# Fitting a minibinder to the aromatic face of a cold shock domain

A lone tryptophan marked the binding site on the target, a bacterial cold shock domain-containing protein. Together with a tyrosine, two phenylalanines and a histidine, it formed an aromatic β-sheet surface bordered by charged loops.

Target sequence: MARGTIKWFNGDKGYGFIQAENGGRDIFVHRTAVEGLGFNEVLREGELVEYTLRQTPKGPQAVDVERLQDQLL

Starting binder, 85 residues: HEFIKNLTMFFGRVENVILVRVIAPEGYSKRDVLYSAKRRLGVDVDKGLEVLSETDTIIDVRIGDREYDFVRMSENTYYLLFLEQ

Co-folded model of the target and the binder:
Amino acid sequence: MARGTIKWFNGDKGYGFIQAENGGRDIFVHRTAVEGLGFNEVLREGELVEYTLRQTPKGPQAVDVERLQDQLL
Amino acid sequence: HEFIKNLTMFFGRVENVILVRVIAPEGYSKRDVLYSAKRRLGVDVDKGLEVLSETDTIIDVRIGDREYDFVRMSENTYYLLFLEQ
């Protein structure tokens, strides 16, 4: 379980990257990996997320991504 | 721009997104890496590359009928991303 912020997200294409909280490589995220993300919703740059890191031969990938709301309130 | 001899590419897929991880030697510009990756893919309908937008880390480009996001992750690691159909 790791935390990071959305570095960049392309809403039209449905993917982006997470900047890990404690440094390291940026992590790919697909919209389908984000829990509770509606069809018309997009991730916002700077949005805080919690995720599970999956290392694959093609690089790190975020799964089970959860948007966190404590910085908004 | 210079052809990069020691460029390695790994293909992956997540849903409808093709991800190509590109490993290149340090010291090349991200555009040099992009052009070399394009040549290695061998898919260049018009031989043209149209830059749609560019930031310090991302180039959004059109090659033929397809859009790509080219992202610099570090000095020697990049991703070329596009939608499969």

The binder laid its own sheet across the target's Trp8, Tyr15, Phe17, Phe28 and His30. Each mutant was made from, and compared with, the best design so far, called the reference. All structures and effects were computed by a predictive model, not measured.

## D60Q

With D60Q, predicted binding improved over the starting design. The binder's Asp60, on strand 4, had formed a salt bridge with target Lys13, whereas glutamine only grazed target Asn10. Binder Glu67 and Asp69 had also paired with that lysine, so a third acid may have cost more in repulsion and desolvation than it returned. This mutant became the reference.

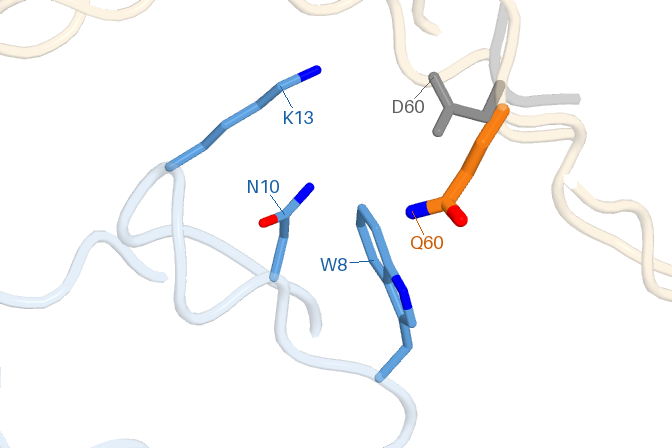
D60Q with target Trp8, Asn10 and Lys13; the old side chain is gray, the new one orange and target residues blue. Throughout, dashed lines are the polar contacts of just the one model drawn; the description keeps to bonds found in a majority of the models.

## I58V and V71L

The model indicated improved binding for I58V with V71L. Binder loop position 58 still lay against target Trp8, and position 71, on strand 5, against Trp8 and Phe17. Binder Thr57 now reached Trp8 too, and binder Leu81 met target Phe28. Shrinking one aliphatic side chain while enlarging another perhaps fitted the rings better, although neither mutation was tested alone. Both were carried forward.

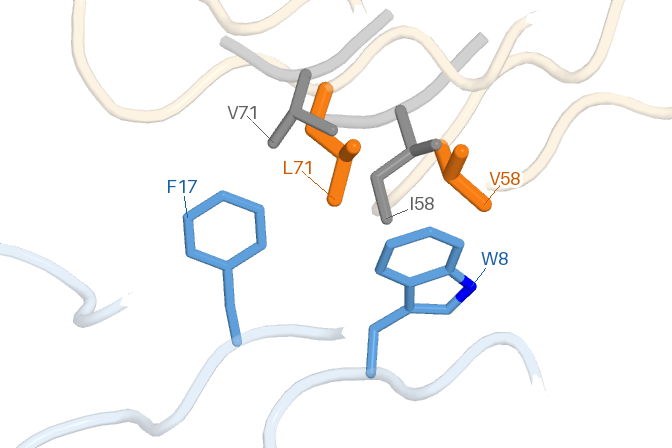
V71L and I58V with target Trp8 and Phe17.

## N16D and M73L

Once N16D and M73L were made, the predicted interaction stayed about as strong as in the reference. Binder loop residue 16 turned a glancing contact with target His30 into a hydrogen bond. On strand 5, Leu73 kept methionine's contact with target Phe17 but not Asp26, and binder Leu81 left target Phe28. Gains and losses may have cancelled, and neither mutation was kept.

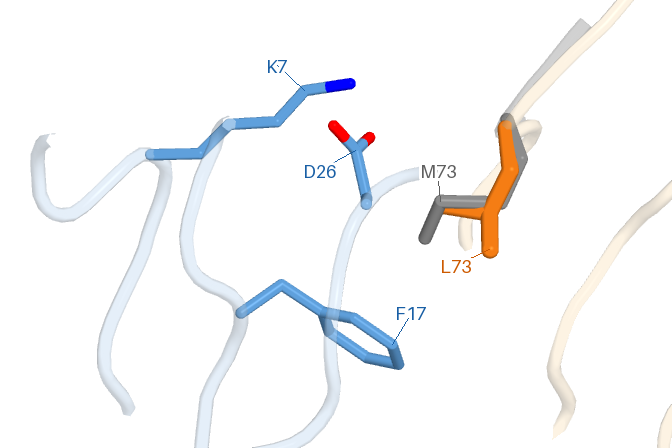
M73L with target Lys7, Phe17 and Asp26.

## R13W and L83V

With R13W and L83V, predicted binding deteriorated. Binder Arg13, on strand 1, had made a backbone hydrogen bond with target Lys58; tryptophan merely brushed target Arg54 and Gln61. On strand 6, the shorter Val83 retained target Lys13 but lost Tyr15. Either loss could have mattered, and the reference stood.

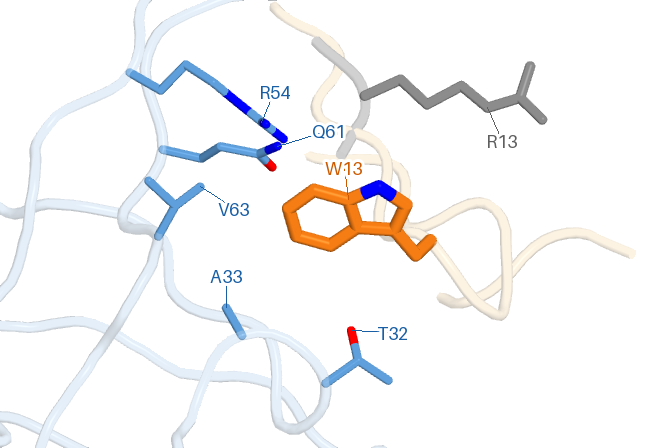
R13W with target Thr32, Ala33, Arg54, Gln61 and Val63, the old binder superimposed on the new pose.

## Q60E and Y79L

The model reported impaired binding for Q60E with Y79L. Binder residue 60 exchanged its faint contact with target Asn10 for a salt bridge to Lys13, and binder Glu67 gained one as well. On strand 6, Leu79 still touched target Phe17, but without tyrosine's ring. Renewed crowding of acids or lost aromatic packing may explain the decline. Both mutations were discarded.

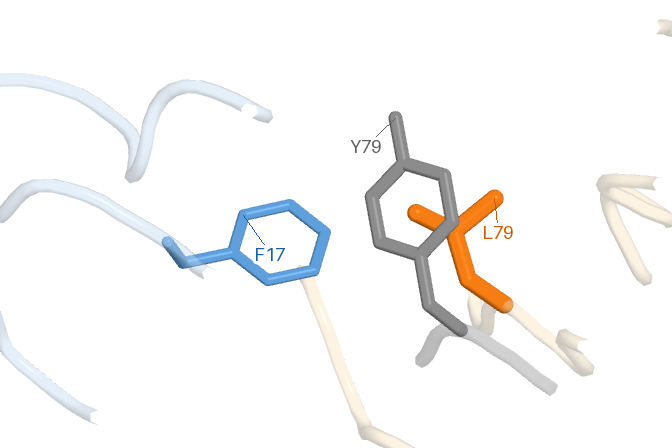
Y79L with target Phe17.

## E15L and V58P

Once E15L and V58P were made, the modelled interaction was severely undermined, and the pair was dropped. These binder loop residues had rested against target His30 and Trp8, respectively. The mutant could not be placed reliably, so its contacts offered no explanation.

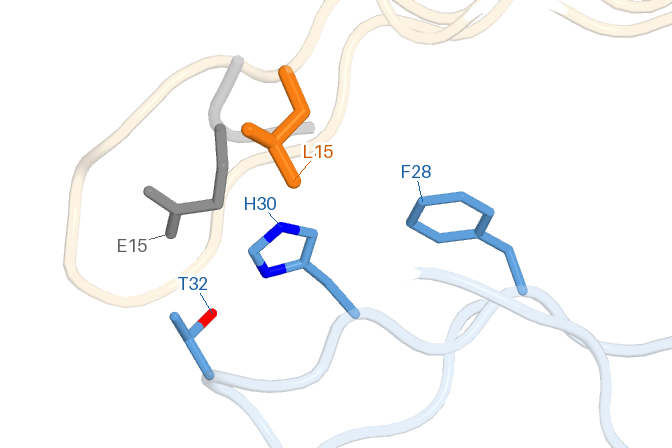
E15L with target Phe28, His30 and Thr32.

## R13Y and L71P

With R13Y and L71P, predicted binding fell far below that of the reference. Binder Arg13 had hydrogen-bonded to target Lys58, and binder Leu71 had covered target Trp8 and Phe17, but no trustworthy arrangement emerged for the mutant. Proline lacks the backbone NH used in strand pairing and may have disrupted strand 5, though its effect was not isolated. Neither mutation was retained.

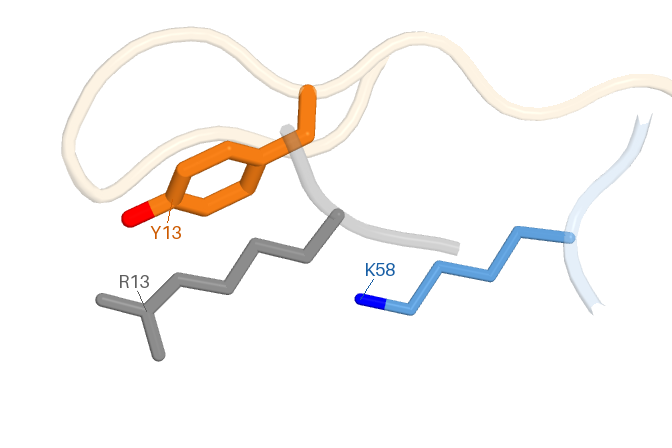
R13Y with target Lys58, the mutant superimposed on the earlier design's pose.

## V14L

Modelling of V14L indicated impaired binding. Like valine, leucine on binder strand 1 touched target Phe28 and Gln61, so the contacts did not explain the loss. The smaller, β-branched valine may have suited the strand better, and it stayed.

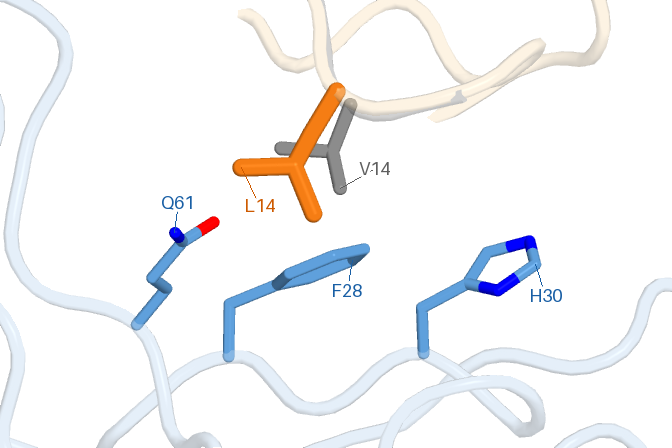
V14L with target Phe28, His30 and Gln61.

## L19Y and L83E

Once L19Y and L83E were introduced, the predicted interaction weakened. Tyr19, on binder strand 2, preserved the contact with target Phe28 and added a hydrogen bond to Gln61. Binder Glu83 stayed against target Lys13 without forming a salt bridge, and lost Tyr15. The new bond perhaps could not offset extra bulk at 19 or charge at 83. The reference was unchanged.

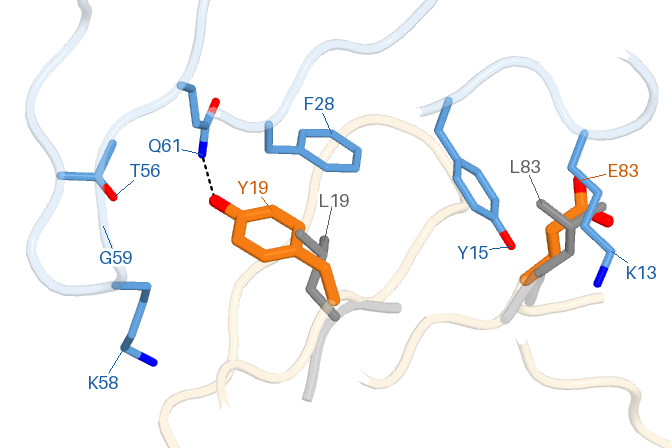
L19Y and L83E with target Lys13, Tyr15, Phe28, Thr56, Lys58, Gly59 and Gln61.

## L19I and K38L

With L19I and K38L, predicted binding improved over the reference. Binder Ile19 held target Phe28 and also reached Lys58, as did the side chain of binder Arg21. Binder Glu15 gained target Thr32 and binder Glu67 paired with target Lys13, while binder Val14 and Leu83 lost target Gln61 and Tyr15, respectively.

Position 38, in the binder's first helix, had no persistent target contact before or after. A better fit by the strand-favoring isoleucine was thus plausible, but an indirect effect of K38L could not be excluded. Both mutations entered the reference.

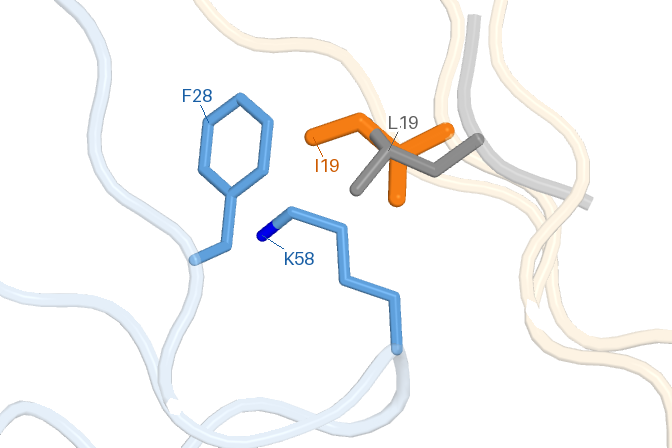
L19I with target Phe28 and Lys58.

## M73L and L83E

The model indicated impaired binding for M73L with L83E. Binder Leu73 added target Lys7 to Phe17 and Asp26, and binder residue 83 remained against target Lys13. However, binder Asp69 lost its salt bridge to that lysine, and binder Ile19 and Arg21 no longer nestled against target Lys58. These indirect losses may have outweighed the gains, and the mutant was set aside.

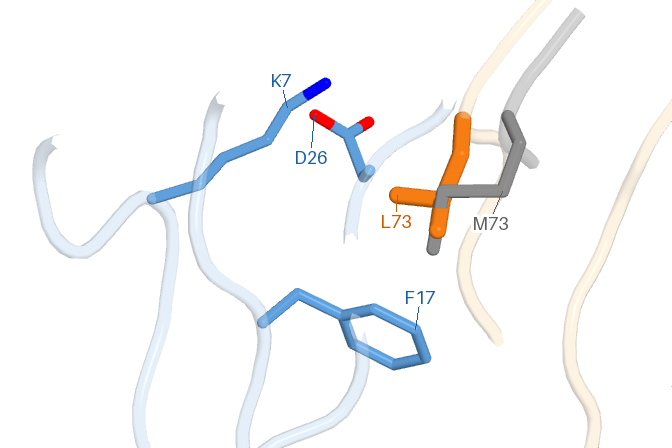
M73L with target Lys7, Phe17 and Asp26.

## M73L

Once M73L was made alone, the computed interaction was weakened. Both side chains touched target Phe17 and Asp26, leaving no lost contact to blame. Flexible, unbranched methionine perhaps fitted this spot more closely, and it was retained. In hindsight, N16D may have offset a similar cost earlier, albeit in a different reference.

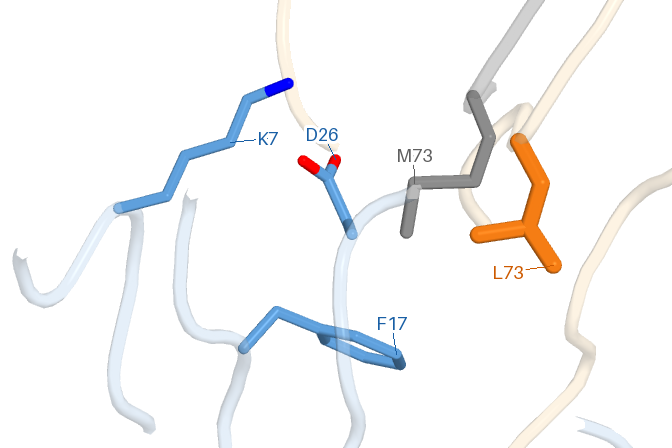
The single mutation M73L with target Lys7, Phe17 and Asp26.

## E67W and M73L

With E67W and M73L, predicted binding deteriorated. Binder residue 67, on strand 5, traded its salt bridge with target Lys13 for a backbone hydrogen bond. Binder Leu73 added packing and a backbone hydrogen bond with target Lys7, but contacts with target Thr32 and Lys58 were lost elsewhere. Because M73L was unfavorable alone, tryptophan's share remained uncertain. Neither was adopted.

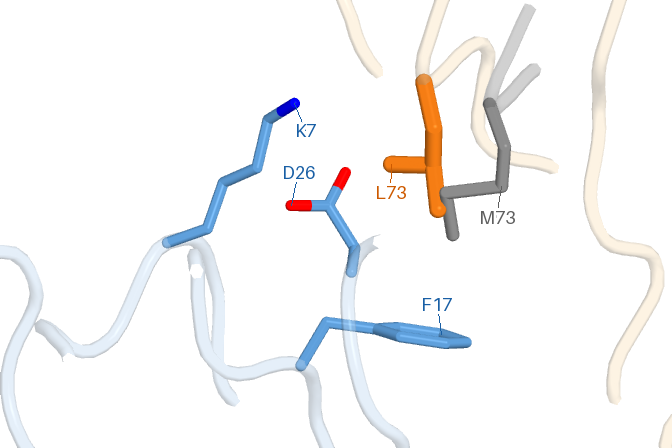
M73L beside target Lys7, Phe17 and Asp26.

## E15A and D69S

The model reported greatly impaired binding for E15A with D69S, and found no dependable placement. Binder Glu15 had touched target His30 and Thr32. Binder Asp69, on strand 5, had lain against target Trp8 and Tyr15, hydrogen-bonded to Asn10 and Tyr15, and paired with Lys13. Short, neutral serine probably could not sustain that network, although E15A may also have contributed. Both were rejected.

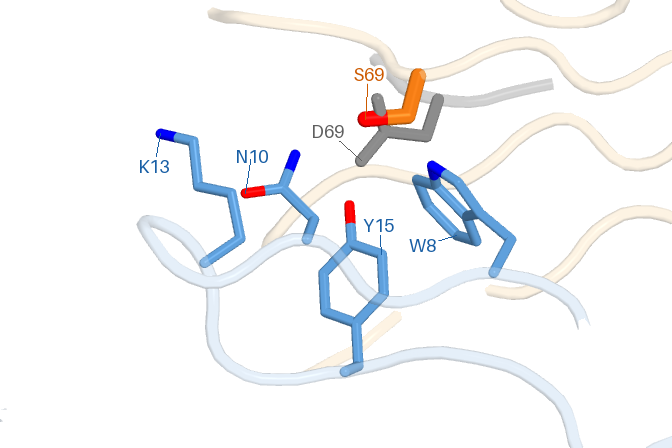
D69S with target Trp8, Asn10, Lys13 and Tyr15.

## M73F

Once M73F was made, the predicted interaction was severely undermined. Phenylalanine still met target Phe17 and Asp26, but contacts elsewhere shifted away from target Thr32 and Lys58 and toward Gln61 and Tyr15. The rigid ring may have altered how the sheets sat together. Methionine stayed.

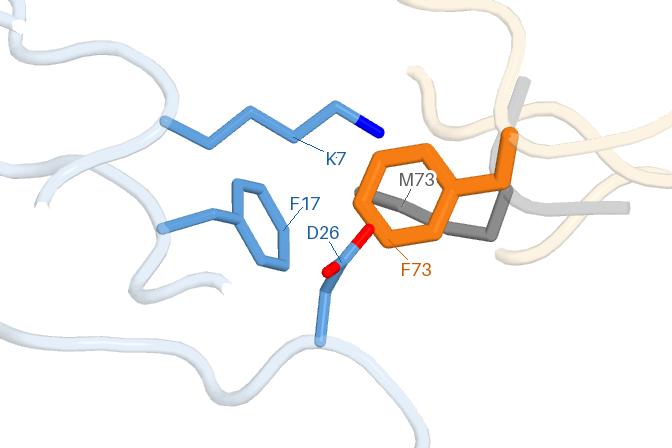
M73F with target Lys7, Phe17 and Asp26.

## V58K

With V58K, predicted binding deteriorated sharply. The binder's new lysine touched target Trp8 just as valine had, so contacts alone did not account for the drop. A long, charged chain was perhaps costly where a compact, nonpolar one had sat. The mutation was not kept.

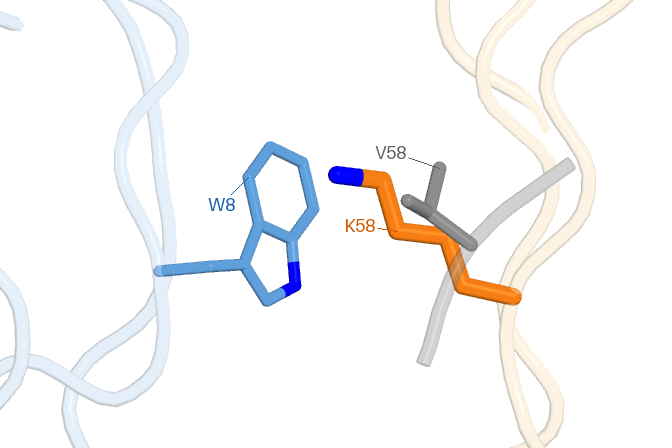
V58K with target Trp8.

## The resulting design

The best design carried L19I, K38L, I58V, D60Q and V71L. It was predicted to bind far better than the start, with a confidently modelled interface.

Final sequence: HEFIKNLTMFFGRVENVIIVRVIAPEGYSKRDVLYSALRRLGVDVDKGLEVLSETDTVIQVRIGDREYDFLRMSENTYYLLFLEQ

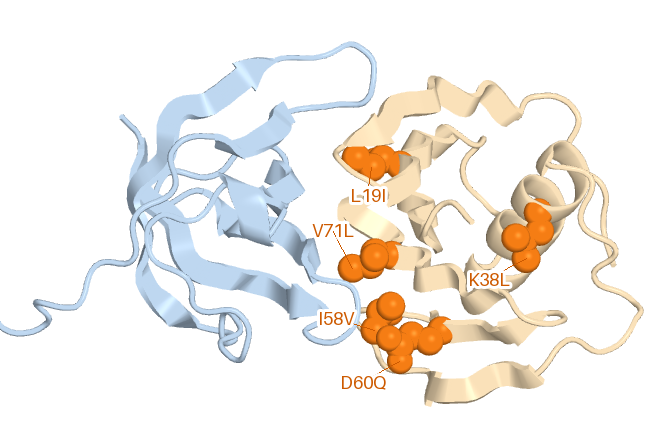
The final complex, with the target pale blue, the binder pale orange and side chains that differ from the start as orange spheres.

## What the target asked of a binder

The predictions favored a closely fitted, largely nonpolar sheet over the target's rings. Binder Val58 and Leu71 covered target Trp8; Met73 and Tyr79 covered target Phe17; Val14 and Ile19 covered target Phe28; and Val17 and Leu81 met target Tyr15. At the polar border, the favored design had binder Asp69 linking target Asn10, Lys13 and Tyr15, a second acid at binder position 67, and neutral glutamine at 60.

Single mutations in the binder argued against leucine at 14, lysine at 58, and leucine or phenylalanine at 73. Paired mutations cautioned, less conclusively, against proline at 58 or 71 and against replacing Arg13, Glu15, Asp69, Tyr79 or Leu83. Overall, the predictions favored modest adjustments of aliphatic shape over added bulk or extra salt bridges.